Student: What is the target?

Tutor: Glutaredoxin 2 from Caballeronia, or possibly one domain of it. The site spans several loops and the neighboring helices.

Student: Here is the target sequence: MTEEGAPFVLYGRAWCHLCEDMRAELEPIAKRFGVGIQWIDIDEDPLLDARYNERVPVLMLDGIELCHYRLDRDAVHAALRQRRP

And here is the starting minibinder: SRELEEMIREAERLLEEAPDNPELREQIRKLLEEIRRLLREVREGEGRSPEERRRLRQMTKQYRAEVRYYREEVERERRRNNN

Folding the sequences together gives this model.
């Protein structure tokens, strides 16, 4: 489910509908490009809760925020292309 | 309870006001369904642990932020369509 050090990091909460939707949309793209996803539940770390609070889901790639609330497929694909070559 | 009921009414209003954007409307509908589910859970709860009460408060807080987000999205879409 989660891979420490994975290039994608998805901050979310266990009960979060938007978080589940973003994860479900991201998984097939990540799989196609061979890139792992680390899922982080911000309710388990007070510092992460303070940083991300009601902004989840937040999607990072290599430490750079690509989108939040809803998956931006164009941003994800653009970032993946820059990452590969 | 009272806050969740207000959020449901706002989400219902957003669906009525939303432009012809099937994806946006579906996302608001899903949020509305989740808030309704949370309200039912709140009303049915007896003997809740402190941890469960905290979870429900966090869910309410998050859904309030999402309603605000979709309010802004609907307003943005309506301005674009009013040209």
């Amino acid at each position: 489910m989660t891979e420490e050090g994975a290039p994608f990091v998805l901050y979310g909460r266990a009960w979060c509908h938007l978080c589940e939707d973003m994860r479900a949309e991201l998984e097939p793209i990540a799989k196609r490009f061979g890139v792992g996803i680390q899922w982080i539940d911000i309710d388990e770390d007070p510092l992460l809760d303070a940083r991300y609070n009601e902004r989840v889901p937040v999607l990072m790639l290599d430490g750079i925020e690509l989108c939040h609330y809803r998956l931006d497929r164009d941003a994800v694909h653009a970032a993946l292309r820059q990452r590969r070559p | 309870s009272r806050e969740l009921e207000e959020m449901i009414r706002e989400a219902e209003r957003l669906l009525e006001e939303a432009p012809d954007n099937p994806e946006l409307r579906e996302q608001i509908r899903k949020l509305l369904e989740e808030i309704r589910r949370l309200l039912r859970e709140v009303r049915e709860g007896e003997g809740r642990s402190p941890e469960e009460r905290r979870r429900l408060r966090q869910m309410t807080k998050q859904y309030r932020a999402e309603v605000r987000y979709y309010r802004e999205e609907v307003e943005r879409e309506r301005r674009r369509n009013n040209n």

How do they meet?

Tutor: All structures and effects on binding here are computed, not measured. The binder's helix 2 touches target His17 and Arg70, while helix 3 lies against target Trp15, Leu18, Glu54 and Tyr69. Each round changes the binder and is compared with the reference, the best design so far.

Student: What does A65I do in helix 3?

Tutor: It is predicted to be beneficial and becomes the reference. Like alanine, Ile65 packs against target Glu54, and its larger branched side chain probably fills the space better. Nearby, binder Gln62 leaves target Glu54 and Val56, touching Cys16 and hydrogen bonding to Arg13 instead.

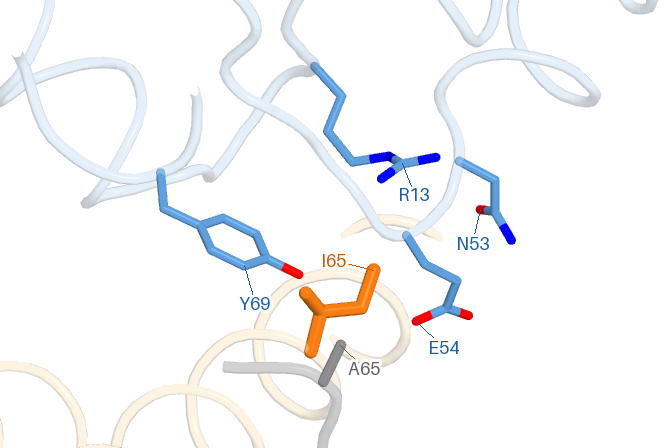
A65I near target Arg13, Asn53, Glu54 and Tyr69, with the old side chain gray, the new one orange and target residues blue. In every panel, a dashed line is a polar contact in that particular model; only those that persist from model to model count as bonds in the text.

Student: What about M59L with E66I?

Tutor: The pair is predicted to be very damaging, so it is dropped. In the reference, binder Met59 rests on target Trp15, and binder Glu66 hydrogen bonds to the backbone of target His17 and Leu18. The variant cannot be placed reliably. Isoleucine's side chain cannot accept those bonds, a plausible cause, though M59L may contribute.

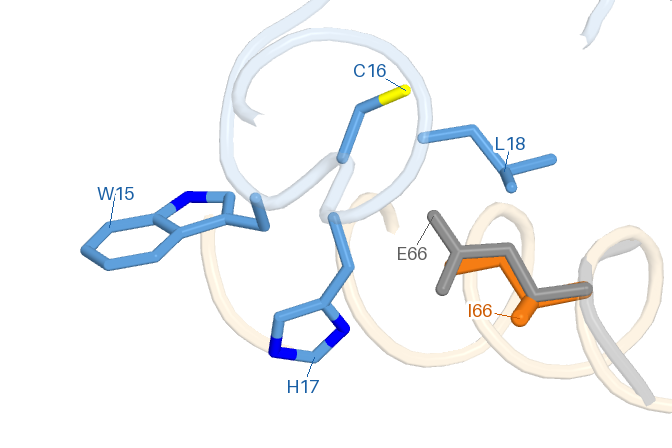
E66I laid onto the earlier pose, beside target Trp15, Cys16, His17 and Leu18.

Student: And Q27R with E34T, in helix 2?

Tutor: The modelled interaction gets stronger, and both are kept. Gln27 only grazes target Arg70, whereas Arg27 forms salt bridges with target Asp21 and Glu25. Thr34 preserves the packing against target His17 and adds a hydrogen bond. Either could explain the gain, which comes despite binder Arg68 losing its salt bridge to target Glu54.

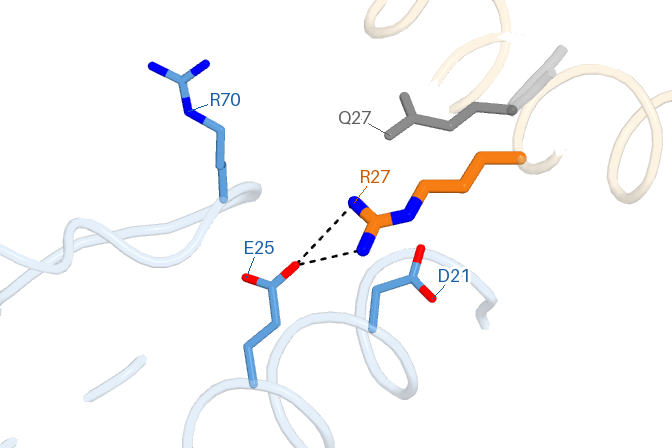
Q27R with target Asp21, Glu25 and Arg70.

Student: How do K30H and E66T fare?

Tutor: They are computed to be highly unfavorable, and the reference stands. Binder Lys30 only brushes target His17, while Glu66 bonds to its backbone. With no trustworthy pose for the variant, we can only infer that threonine may be too short to take over that bond.

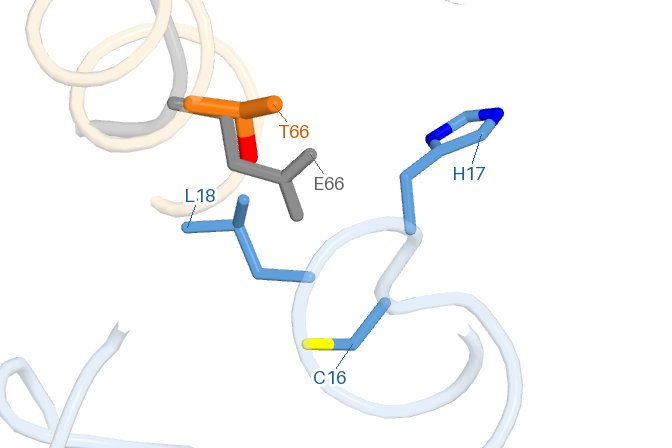
E66T beside target Cys16, His17 and Leu18.

Student: What happens with E23L and E66K?

Tutor: This pair is predicted to be severely harmful and is discarded. Leucine would remove a like-charge encounter between binder Glu23 and target Glu25, but no dependable pose emerges. Lysine at 66 puts a positive hydrogen bond donor where the target's backbone NH groups probably want an acceptor.

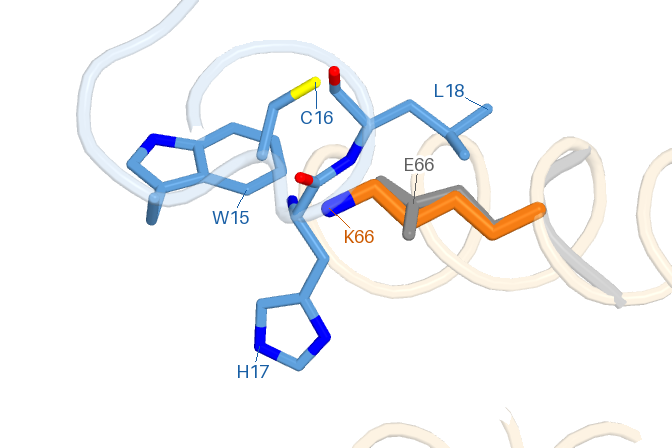
E66K laid onto the earlier pose, near target Trp15, Cys16, His17 and Leu18.

Student: Suppose we combine Q62L, E66L, E73Q and R76N?

Tutor: The modelled interaction gets much weaker, so none is kept. The pose is again uncertain. The leucines cannot reproduce the hydrogen bonds from Gln62 to target Arg13 or from Glu66 to target His17. E73Q removes the charge that pairs with target Arg70, while R76N removes a like charge near it. Their separate effects are unknown.

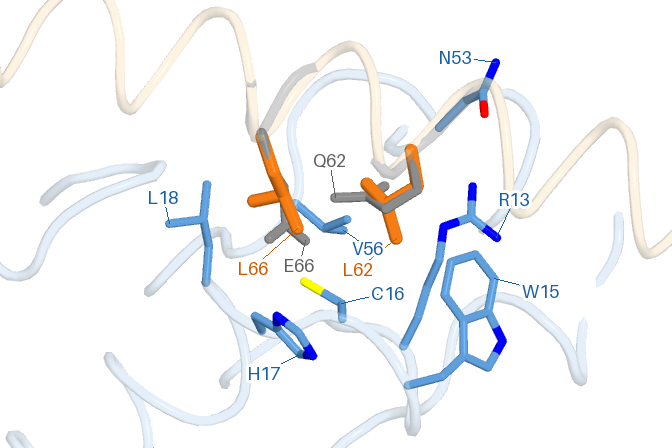
Q62L and E66L laid onto the earlier pose, among target Arg13, Trp15, Cys16, His17, Leu18, Asn53 and Val56.

Student: What does Y63Q do alone?

Tutor: It is predicted to be neutral, leaving the reference unchanged. Tyr63 packs against target Trp15 and hydrogen bonds to its backbone; glutamine keeps only the bond. Binder Gln62 also loses touch with Trp15, but binder Thr34, Arg37 and Leu38 move against it, perhaps compensating.

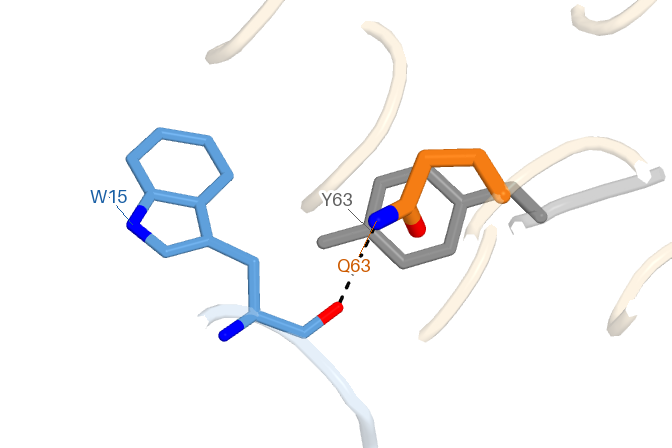
Y63Q beside target Trp15.

Student: And Y63R with R76F?

Tutor: That combination is predicted to be strongly deleterious and is set aside. Arg63 keeps the bond to target Trp15's backbone but loses the packing. Phe76 makes no lasting contact, where Arg76 sits near target Arg70, and binder Glu73 loses its salt bridge to that residue. Since glutamine also gives up the packing, the cause more likely involves the new charge at 63 or the lost bridge.

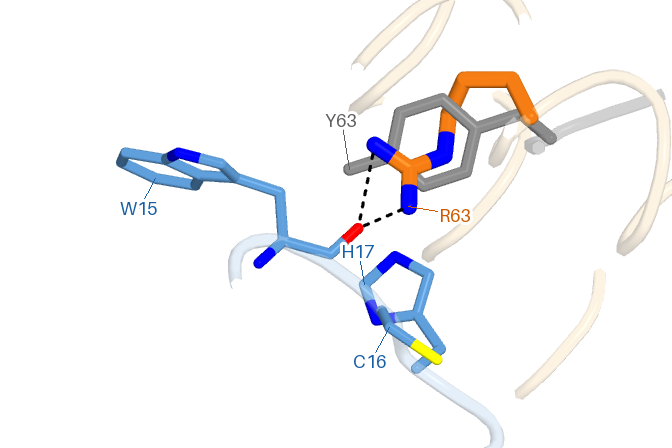
Y63R near target Trp15, Cys16 and His17.

Student: What follows from Q58D and I65K?

Tutor: They are computed to be very unfavorable, so the reference holds. Gln58 packs against target Arg13 and Trp15 and hydrogen bonds to Asp43; the shorter aspartate hardly reaches Trp15. Lys65 still touches target Glu54, without forming a salt bridge, and loses Ile65's contact with target Tyr69. Both changes thin the packing, which may explain the result.

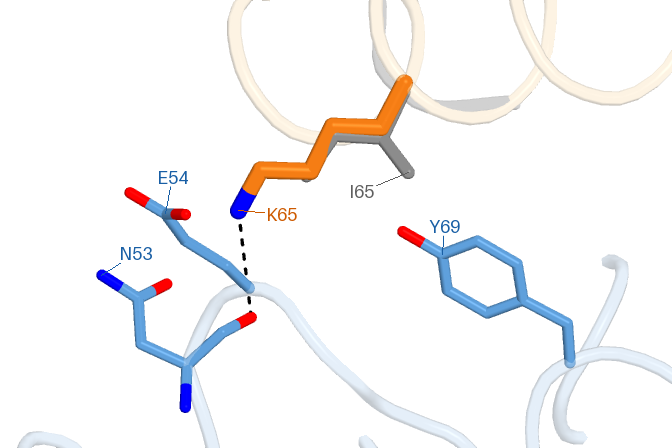
I65K with target Asn53, Glu54 and Tyr69.

Student: How about E26R, M59F, Y63Q and R68E together?

Tutor: The set is predicted to be advantageous and becomes the reference. Phe59 extends methionine's packing on target Trp15 to Ala14. Gln63 again keeps the backbone bond, and binder Arg37, Leu38 and Glu41 gather against Trp15. Positions 26 and 68 make no consistent contact before or after. Enclosing the tryptophan may outweigh losing Arg27's bridge to target Asp21 and Thr34's bond to target His17, but no single change can claim the credit.

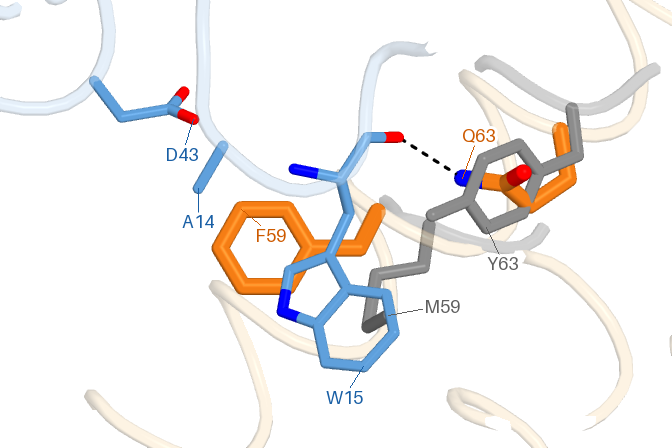
M59F and Y63Q near target Ala14, Trp15 and Asp43.

Student: What is the effect of R55D?

Tutor: The modelled interaction gets weaker, and Arg55 stays. Arginine hydrogen bonds to the backbone of target Asp43, whereas aspartate makes no stable contact. It is probably too short, and its charge is ill suited to target Asp43 and Glu44.

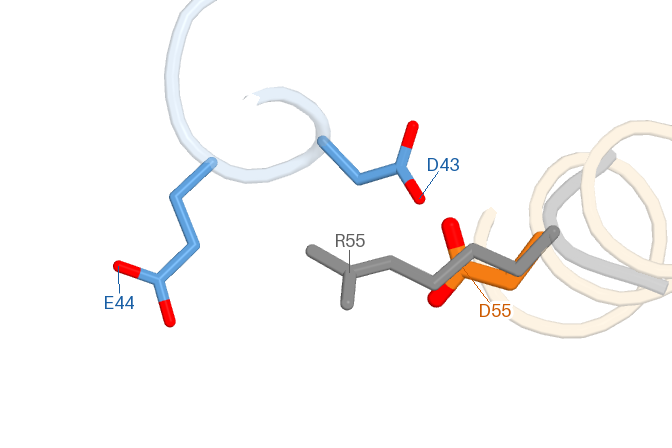
R55D with target Asp43 and Glu44.

Student: And L31S, R55E, F59Y and E66L?

Tutor: Together they are predicted to be highly damaging and are not retained. Ser31 sits closer against target His17 than leucine does, and Tyr59 adds contact with target Arg13. But Glu55 loses the bond to target Asp43, and Leu66 touches target His17 and Leu18 without bonding to their backbone. Binder Lys61 also loses its salt bridge to target Glu54. Added packing apparently cannot offset these polar losses.

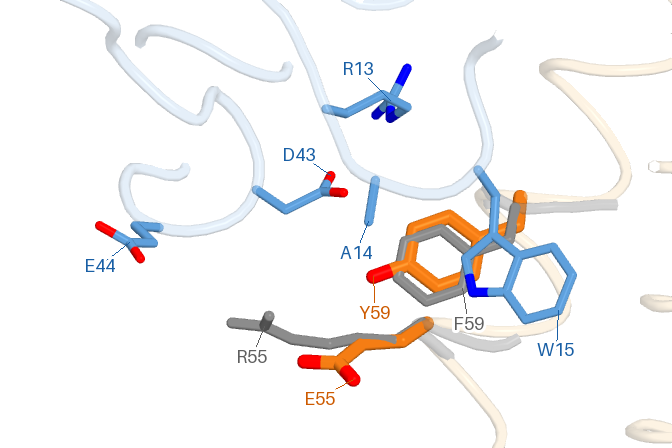
F59Y and R55E near target Arg13, Ala14, Trp15, Asp43 and Glu44.

Student: What about L32I with N83Q?

Tutor: They are predicted to be helpful, and both join the reference. Neither position 32 in helix 2 nor position 83 at the binder's end touches the target consistently, before or after. The contacts do not explain this gain.

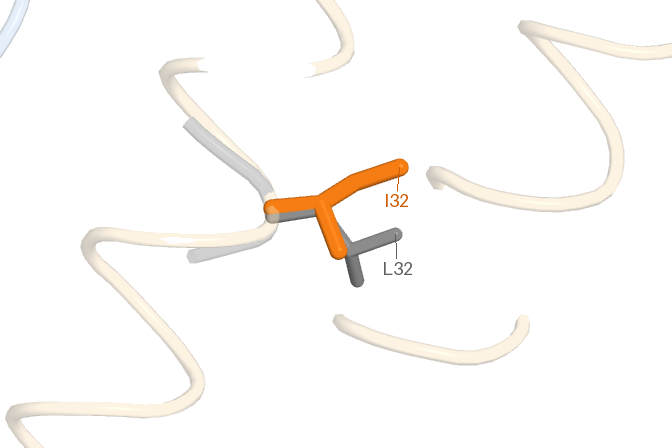
L32I, with no target residue close enough to be drawn.

Student: How do R55H and I65L compare?

Tutor: The modelled interaction gets far weaker, so the reference remains. Here Arg55 both bonds to target Asp43 and forms a salt bridge with Glu44, while histidine only skims Asp43. Leu65 touches target Glu54 and Tyr69 just as isoleucine does, though binder Leu31 and Lys61 lose some packing. Position 55 is the likelier cause, but leucine's shape could matter too.

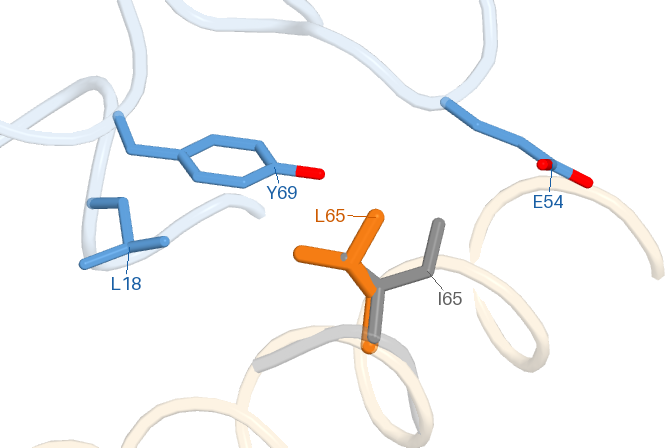
I65L beside target Leu18, Glu54 and Tyr69.

Student: What do R27E, R37Q, R55F and Q58Y do?

Tutor: They are predicted to be strongly deleterious and are left out. Glu27 trades arginine's salt bridge with target Glu25 for one with Arg70 and adds a bond to His17, but lies near the like-charged Asp21. Gln37 still packs against target Trp15. Phe55 and Tyr58 merely touch target Asp43, giving up polar links to Asp43, Glu44 and Asp49. Aromatic rings seem a poor match for that acidic patch.

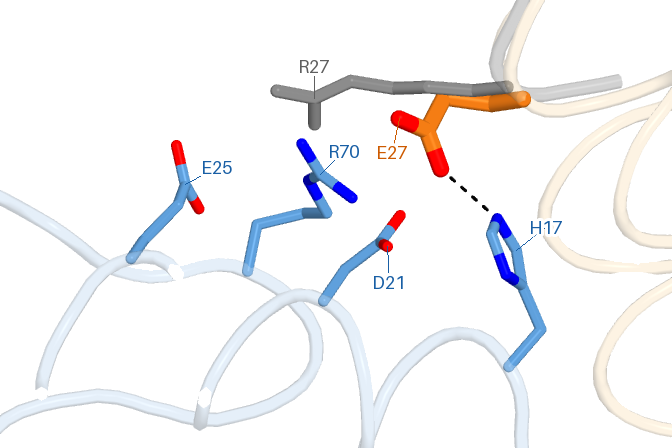
R27E among target His17, Asp21, Glu25 and Arg70.

Student: And T34I, R37M, L38Y and E66Q?

Tutor: This set is computed to be highly unfavorable and is also dropped. Ile34 and Tyr38 maintain contact with target Trp15, and Ile34 adds His17, but Met37 and binder Glu41 fall away from Trp15. Gln66 keeps the backbone bonds to target His17 and Leu18, yet loses contact with Cys16. Binder Arg55 loses its salt bridge too. Glutamate's charge may matter beyond its hydrogen bonds, although the accompanying changes leave that open.

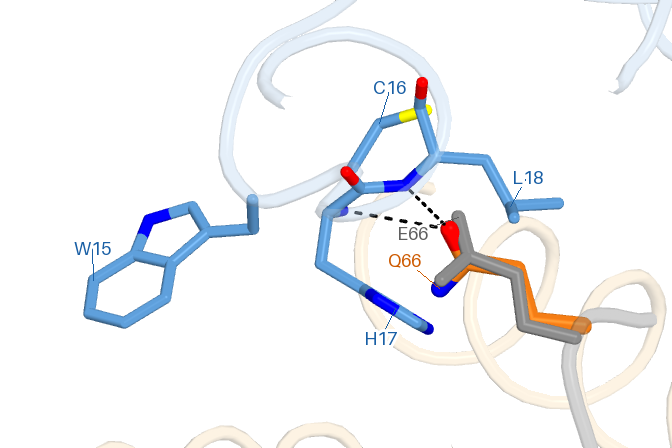
E66Q beside target Trp15, Cys16, His17 and Leu18.

Student: Which design comes out best overall?

Tutor: The reference formed by adding L32I and N83Q, which also carries A65I, Q27R, E34T, E26R, M59F, Y63Q and R68E. It is predicted to bind far better than the start, with a confidently modelled interface.

Its sequence is: SRELEEMIREAERLLEEAPDNPELRRRIRKLIETIRRLLREVREGEGRSPEERRRLRQFTKQQRIEVEYYREEVERERRRNNQ

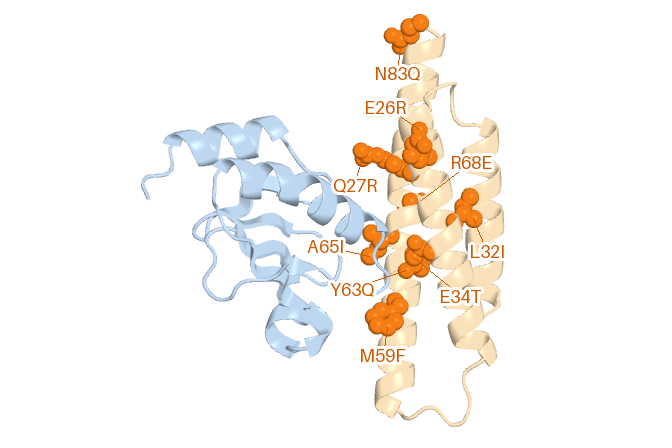
The whole final complex, with the target pale blue, the binder pale orange and side chains that differ from the start as orange spheres.

Student: So what does this target want from a binder?

Tutor: The predictions favor glutamate at binder position 66, accepting hydrogen bonds from the backbone of target His17 and Leu18. Every variant replacing it fares far worse, though always alongside other changes. They also favor surrounding target Trp15 with binder Thr34, Arg37, Leu38, Glu41 and Phe59, while glutamine or tyrosine at 63 bonds to its backbone. Isoleucine suits 65, against target Glu54 and Tyr69, and binder Tyr69 and Tyr70 pack against target Leu18.

Around that core, the favored design uses long positive side chains to reach target acids: Arg55 to Glu44, Lys61 to Glu54, Arg27 to Glu25 and Lys30 to Asp21. Binder Gln58 and Gln62 hydrogen bond to target Asp49 and Arg13. The predictions argue against aspartate at 55 and, less directly, against other replacements there or at 66, and against trading these polar links for hydrophobic bulk.